# Fitting a nanobody to a FimT family pilus protein

The target was a pilus assembly FimT family protein from Photobacterium leiognathi, possibly a single domain of it. Its binding site mixed acidic loops with basic residues and exposed aromatic rings. A binder covering such a surface must replace the water it strips from charged groups while still fitting closely against the nonpolar ones. All structures and binding outcomes here were computed predictions, not measurements.

Target sequence: MAAPSFNNLFASNTMKRTSTELRGLIVAAKSEAVMRGTDVYLHTIGLTSTKTLTDNWCLIATTDATITDCDHSNVLYKVDGSQMTGLNIQRHDSYATIRIDKMNGQPDFNNSALPIDWITFEKESGKAPIYPL

Starting nanobody: QVQLQESGGGLVQAGGSLRLSCAASGITISSLRVAWYRQTPGKQRERIAIITEGGNTLYVDSVKGRFTISRDDAKNTMYLQMNSLIPEDTAVYYCNLQKETPRKTDDFWGRGTQVTVSS

Structure prediction before any mutation:
């Protein structure tokens, strides 16, 4: 009889899309580091350790550690938060920048693995379980 | 104008210790991430230690257990205690502050201080 609300459906799809886009960038960056033979830097920009409703953030991959601007022309890959609206999102405060080692395509922290809680997000309700990467 | 000034570098024998300091002016460090980087000639700067405004620390494996980053927000100063130094630690050391903005992370850098570890 009653259908699920439209808002619940969009929340689920937005969270799945966000996870897919972030994971896709990470996989691409690891492959790029090995293929180019150069370190690749993952930068989160516009995120903090406080879960905040924002779409004004990005995750970028670059070969130049000094590029920390979402709109820089030399960014290799980008996930732009403007396409992921309605999320409360945070980033682990120790991992604003992660270096992917050119030799093995792995992060150089945390036993060569990304932290499970590196980026976490939830729909705007603020009461939903945290959705880790 | 934001200025960061490193001090405490120098020549030290392997196994020795140094304490680097970085004094900030023109910006208050208490709400910012603080990091130390190092650079050898011909290589990109490597981030070796971070301390967040909440006091959480992270180190690269090559310095973990030997180096300790700390901050004194009242003095607007950050530190790197470097113990059990080895020749591979020879580099220019830079302090760094990061201020997060919506589309760009602003980085502030010191001028660097040389650390030379002799065998």
């Amino acid at each position: 009889m009653a259908a699920p609300s439209f808002n619940n459906l969009f929340a689920s799809n937005t969270m799945k899309r966000t996870s897919t886009e972030l994971r896709g960038l990470i996989v691409a960056a690891k492959s790029e580091a090995v293929m180019r033979g150069t370190d690749v830097y993952l930068h989160t920009i516009g995120l903090t350790s406080t879960k905040t409703l924002t779409d004004n953030w990005c995750l970028i991959a670059t070969t130049d550690a000094t590029i920390t601007d979402c709109d820089h022309s030399n960014v290799l890959y980008k996930v732009d938060g403007s396409q992921m609206t309605g999320l409360n999102i945070q980033r682990h405060d120790s991992y604003a920048t992660i270096r992917i080692d050119k030799m093995n395509g792995q992060p150089d922290f945390n036993n060569s693995a990304l932290p499970i809680d590196w980026i976490t997000f939830e729909k705007e309700s603020g009461k939903a379980p945290i959705y880790p990467l | 104008q934001v200025q960061l000034q490193e001090s405490g570098g120098g020549l030290v024998q392997a196994g020795g210790s140094l304490r680097l300091s970085c004094a900030a002016s023109g910006i208050t460090i208490s709400s910012l991430r603080v990091a130390w980087y190092r650079q050898t000639p011909g290589k990109q700067r490597e981030r070796i230690a971070i301390i967040t405004e909440g006091g959480n620390t992270l180190y690269v494996d090559s310095v973990k257990g030997r180096f300790t980053i700390s901050r004194d927000d009242a003095k607007n100063t950050m530190y790197l205690q470097m113990n059990s130094l080895i020749p591979e630690d020879t580099a220019v050391y830079y302090c760094n502050l990061q201020k997060e903005t919506p589309r760009k992370t602003d980085d502030f850098w010191g001028r660097g201080t040389q650390v030379t570890v002799s065998s």

Residues are numbered sequentially along each chain, not by an antibody scheme. Every swap was made in the 119-residue nanobody, and each variant was compared with the current lead, the best design up to that point.

At the start, the binder's CDR2 and nearby framework lay against target D93, S94, Y95 and F109. CDR3 reached from target I45 and G46 to the loop spanning T68 to D71.

## Round 1: S31G and V34M

Neither S31 nor V34, both in CDR1, had a steady contact with the target. Swapping them was predicted to strengthen binding greatly, and the variant became the current lead.

The new residues made no steady contacts either. Elsewhere, binder E53 gained a salt bridge to target R91, and binder R33 and I50 settled against target A96 and F109, respectively, while some other packing was lost. A flexible glycine or bulkier methionine may have repositioned the loops indirectly.

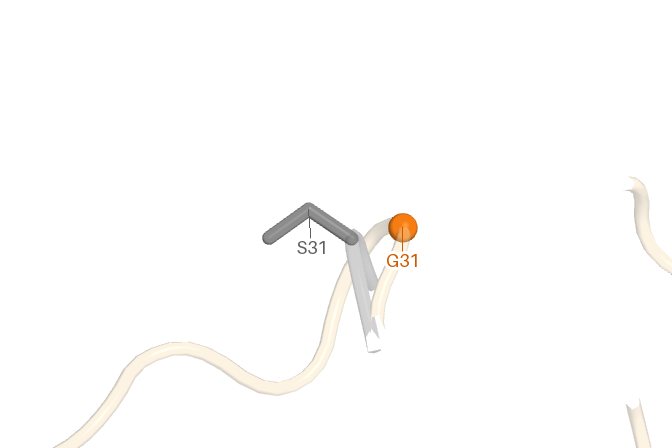
S31G, with no target residue near enough to draw; close-ups show old side chains in gray, new ones in orange and target residues in blue. Dashes in these pictures mark polar contacts in a single prediction; the discussion ignores those that don't recur across predictions.

## Round 2: R33F, Q98H and E100D

In CDR1, R33 hydrogen-bonded to the backbone of target D93 and rested on A96, close to the like-charged R91. In CDR3, Q98 had no steady partner, while E100 bonded to the target G46 backbone, touched T48 and paired with R91. The three swaps were predicted to weaken binding sharply.

No reliable pose emerged. Phenylalanine cannot donate arginine's hydrogen bond, and aspartate may have been too short to stand in for glutamate.

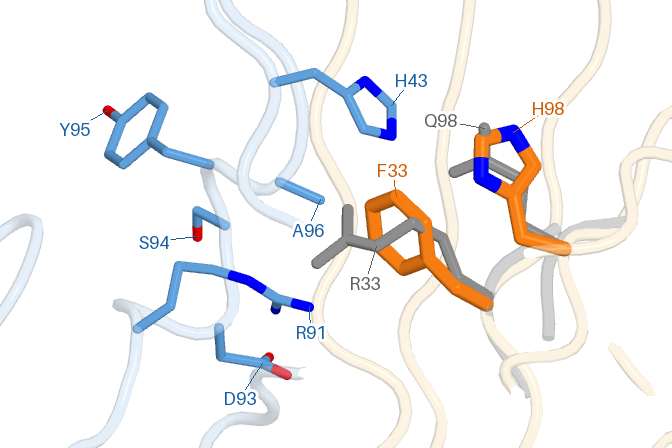
R33F and Q98H overlaid on the earlier pose, near target R91, D93 and A96.

## Round 3: E53S and T105S

E53 in CDR2 formed a salt bridge with target R91, although it also sat near the acidic D93. T105 in CDR3 held target T68 through its backbone. With serine at both positions, predicted binding weakened greatly.

The model could not place this variant with confidence. Losing the salt bridge was a plausible cause, though serine might also have loosened the backbone at position 105.

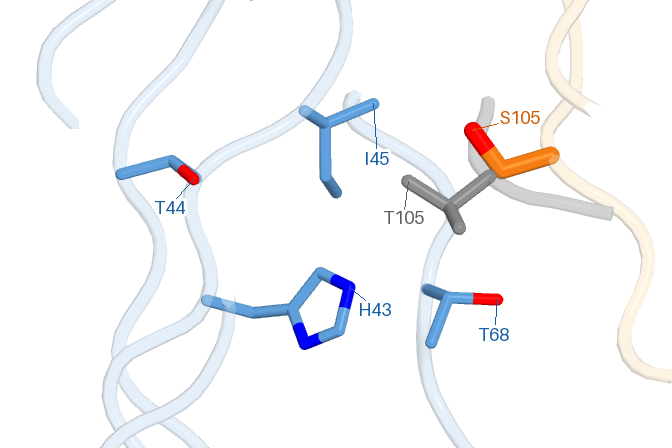
T105S overlaid on the earlier pose, near target I45 and T68.

## Round 4: L58V and E100T

L58 in CDR2 lay against target S94 and F109, and E100 linked target G46, T48 and R91. Much weaker binding was predicted for this pair of swaps.

The binding geometry was left uncertain. Both replacements were shorter and branched close to the backbone, so they may have fallen short of their partners.

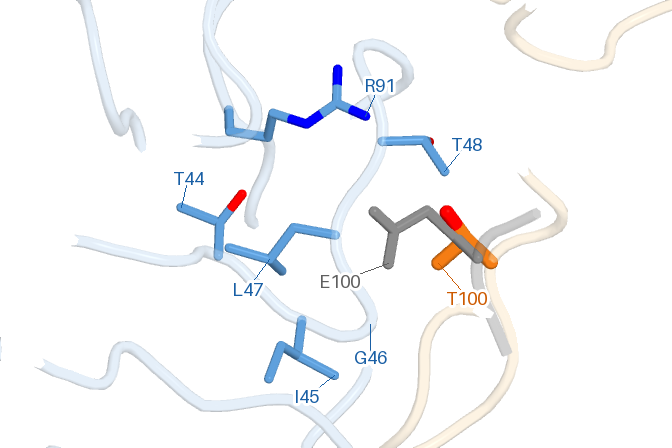
E100T near target G46, T48 and R91.

## Round 5: E53M, G54S and L58R

These swaps all fell in CDR2, where E53 paired with target R91, the G54 backbone bonded to D93, and L58 covered S94 and F109. Together they were predicted to weaken binding severely.

There was no dependable complex to inspect. Methionine removed a charge partner and arginine put a long cation beside a nonpolar ring, so the loss could not be pinned on any one swap.

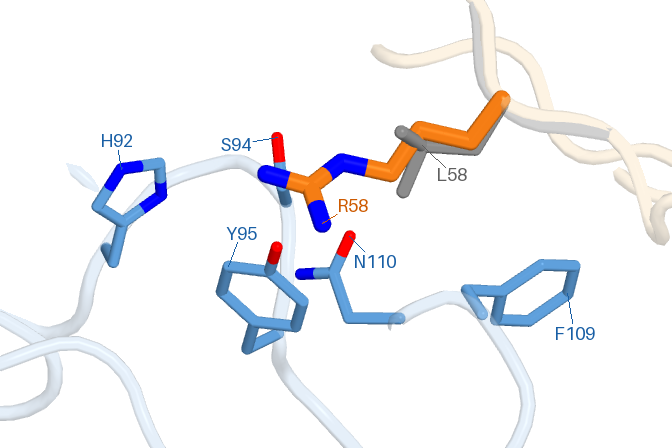
L58R overlaid on the earlier pose, near target S94, Y95 and F109.

## Round 6: R33Y and T52H

Binder R33 touched target A96 and the D93 backbone, while T52 in CDR2 pressed against D93 and hydrogen-bonded to it. The prediction was a large weakening of binding.

Y33 kept only the A96 contact. H52 spread across target D93 to A96 with new bonds to the backbone, but binder G54 lost its bond to D93. The rings may have disturbed a close polar fit that extra contacts could not replace.

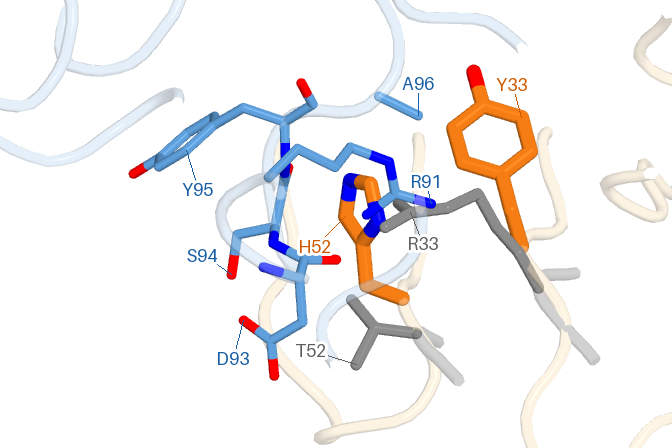
T52H and R33Y near target R91 and D93 through A96.

## Round 7: E100G and D107N

In CDR3, E100 engaged target G46, T48 and R91, whereas D107 only grazed T68. The variant was predicted to bind far more weakly.

It gave no trustworthy pose. Glycine removed the whole side chain at position 100 and probably made the loop floppier, and the swaps together cost two negative charges.

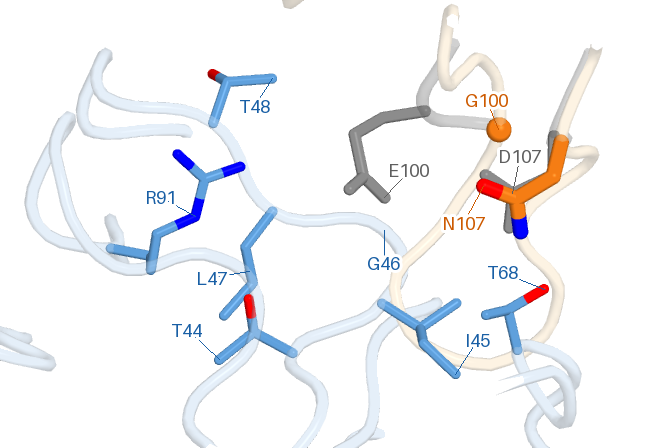
E100G and D107N overlaid on the earlier pose, near target G46, T68 and R91.

## Round 8: R33Q and K104F

Binder R33 contacted target D93 and A96, and K104 in CDR3 leaned on target D69. Replacing both was predicted to weaken binding markedly.

No convincing placement was found. Each swap removed a positive charge near an aspartate, which may have outweighed any relief of repulsion from target R91.

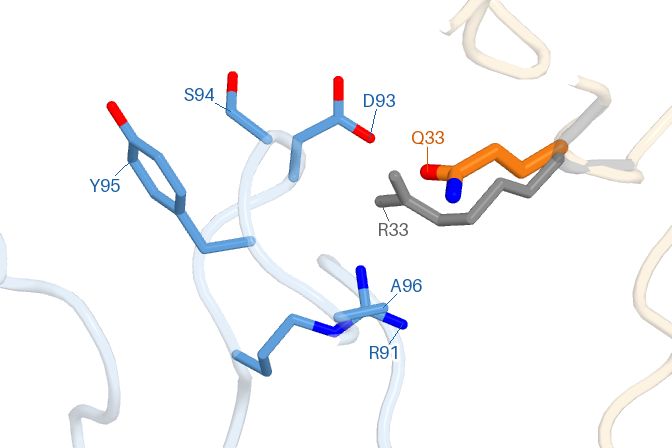
R33Q overlaid on the earlier pose, near target R91, D93 and A96.

## Round 9: N56E, R103F and K104R

Binder N56 in CDR2 hydrogen-bonded to target D93. R103 in CDR3 formed salt bridges with target D71 and D80 and bonded to the backbone at target N56, W57 and C70, while binder K104 touched target D69. Predicted binding weakened steeply with these swaps.

The pose was unresolved. K104R kept its charge, but phenylalanine could not replace the salt bridges, and glutamate would likely repel target D93.

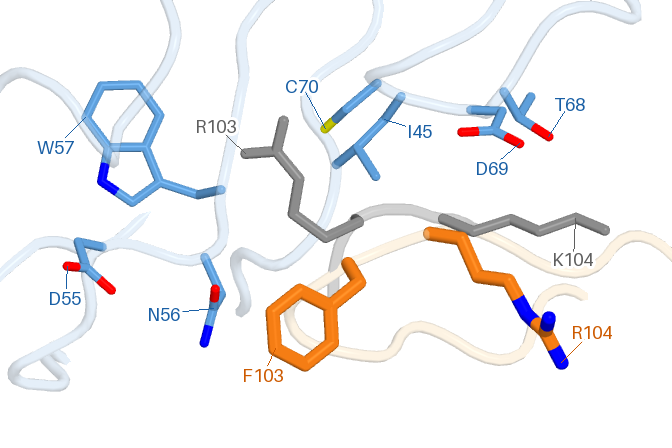
R103F and K104R overlaid on the earlier pose, near target N56, W57, D69 and C70.

## Round 10: E53H and T101L

Binder E53 paired with target R91, and T101 in CDR3 brushed target I45 and G46. This combination was predicted to weaken binding considerably.

The model settled on no clear arrangement. Like serine and methionine before it, histidine lacked the negative charge at position 53, suggesting that this charge mattered, although it was never changed alone.

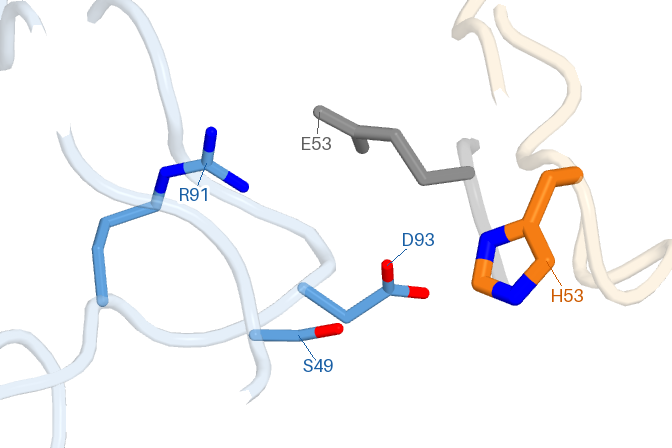
E53H overlaid on the earlier pose, near target S49, R91 and D93.

## Round 11: G54H, Y59W and E100T

In CDR2, the G54 backbone bonded to target D93 and Y59 skimmed F109. Binder E100 still contacted target G46, T48 and R91. The swaps were predicted to weaken binding.

H54 bonded to target S49 and T50 instead of D93, and W59 only brushed N110. T100 kept the G46 bond but lost T48 and R91. Framework contacts with target D108 and F109 also disappeared, suggesting that the larger CDR2 residues had shifted the binder.

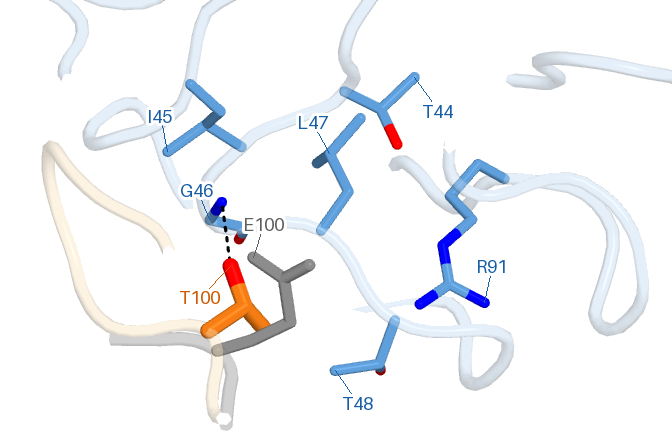
E100T beside target G46, T48 and R91.

## Round 12: T52S and G54S

Binder T52 and G54 both hydrogen-bonded to target D93, the glycine through its backbone. Serine at both positions was predicted to strengthen binding, and this variant became the current lead.

S52 preserved the threonine's contacts, S54 also bonded to D93, and binder L58 regained target Y95. Small hydroxyl groups probably suited the carboxylate without crowding it. The gain came despite losing the bond from binder R33 to D93 and the salt bridge from binder E100 to R91. G54S had also appeared in round 5, so its companions there were the likelier problem.

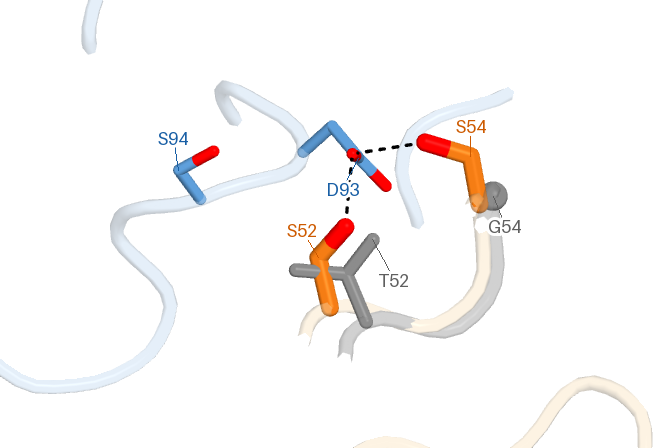
T52S and G54S near target D93 and S94.

## Round 13: L32N, L58D and D106Y

L32 in CDR1 and D106 in CDR3 had no steady target contacts, while L58 lay against target S94, Y95 and F109. Stronger binding was predicted, so these swaps were carried forward into the current lead.

D58 stayed against Y95 and F109 while hydrogen-bonding to Y95 and the N110 backbone. Binder I50 gained target Y95, and framework K64 bonded to target N111. The aspartate seemed to exploit the polar rim of the aromatic patch, though N32 and Y106, still without steady contacts, could have helped indirectly.

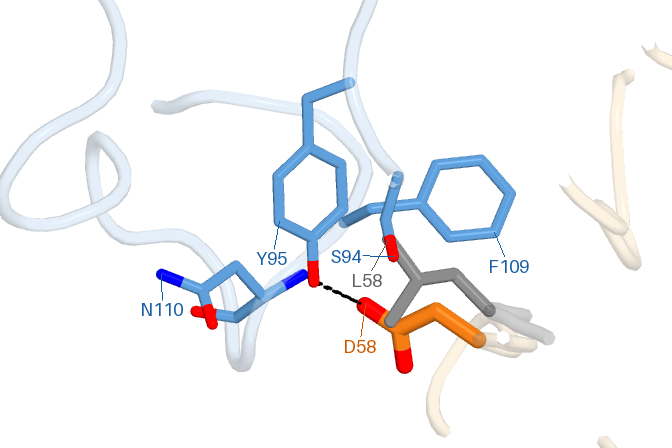
L58D near target S94, Y95, F109 and N110.

## Round 14: S54R and D58H

Binder S54 bonded to target D93, and D58 to Y95 and N110. Exchanging them was predicted to weaken binding substantially.

R54 turned to target S49 and T50, much as histidine had. H58 bonded to S94 and kept F109 but lost Y95 and N110, and the framework's links to target D108 and N111 broke. Both side chains may have been too large for the earlier arrangement.

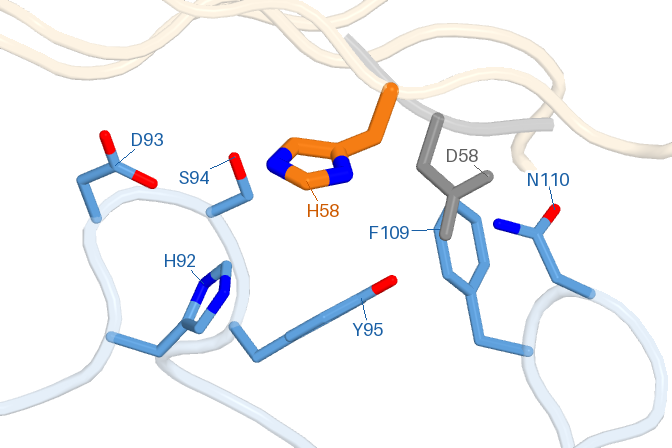
D58H near target S94, Y95, F109 and N110.

## Round 15: N56K, E100I and P102E

Binder N56 bonded to target D93. In CDR3, E100 lay on target I45 and G46, bonding to the latter's backbone, and P102 rested on target N56. The predicted effect was a major weakening of binding.

No credible pose was obtained. Lysine might have suited D93, but isoleucine has no side-chain hydrogen bonding, and removing proline may have relaxed the shape of CDR3.

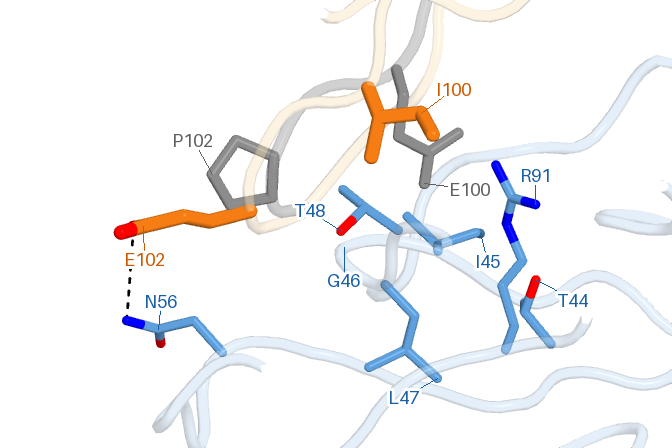
P102E and E100I overlaid on the earlier pose, near target I45, G46 and N56.

## Round 16: D58N and Q98N

Binder D58 touched target Y95 and F109 and bonded to Y95 and N110, while Q98 only just reached T97. Though chemically modest, the swaps were predicted to weaken binding greatly.

N58 still bonded to Y95 and N110 but no longer packed against the rings, and N98 had no steady contact. Framework R47 lost target T97 and D108, and binder I50 lost Y95. The charge at position 58 may have helped hold this region together, but the shortening at 98 could also have been responsible.

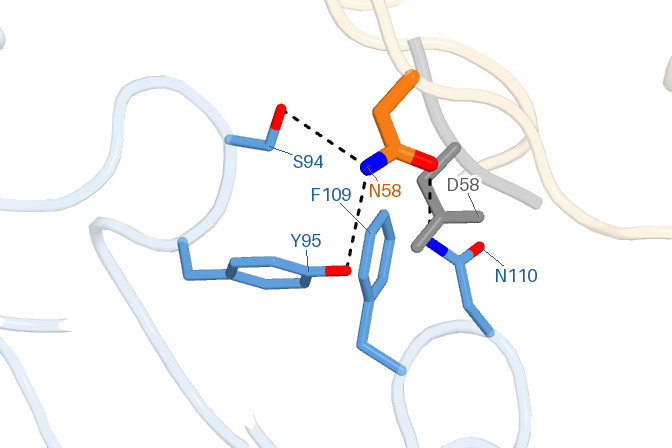
D58N near target S94, Y95, F109 and N110.

## What the target wants from a binder

The best design came from round 13 and carried S31G, L32N, V34M, T52S, G54S, L58D and D106Y. Its interface was modelled with confidence, and it was predicted to bind far more strongly than the starting nanobody.

Final sequence: QVQLQESGGGLVQAGGSLRLSCAASGITISGNRMAWYRQTPGKQRERIAIISESGNTDYVDSVKGRFTISRDDAKNTMYLQMNSLIPEDTAVYYCNLQKETPRKTYDFWGRGTQVTVSS

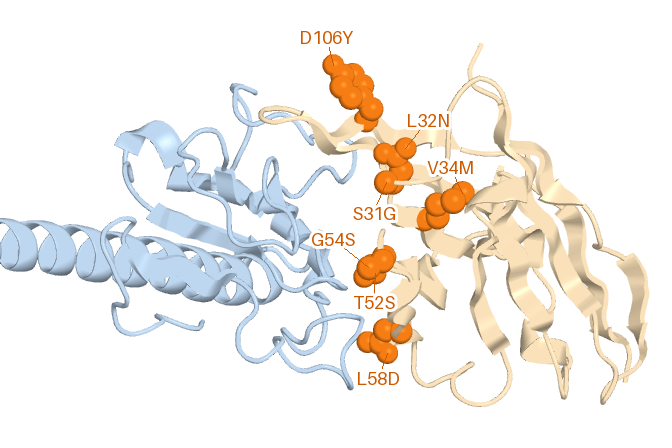
The final complex, with the target in pale blue, the binder in pale orange and side chains that differ from the start as orange spheres.

The predictions favored small hydrogen-bond donors around target D93, supplied by binder S52, S54 and N56, with an acid at binder position 53 facing target R91. At target Y95 and F109, they favored nonpolar cover from binder I50 and V60 alongside an aspartate at 58. Framework R47 and K64 extended this patch to target D108 and N111.

In CDR3, the favored pattern was E100 against target I45 and G46, R103 between target D71 and D80, and P102, K104 and T105 following the neighboring target loops.

The predictions argued against bulky residues at binder positions 52 and 54, and against valine, arginine, histidine or asparagine at 58. Every variant that replaced binder R33, E53, E100 or R103 also fared worse. Because swaps always came in groups, these preferences remain inferences from combinations.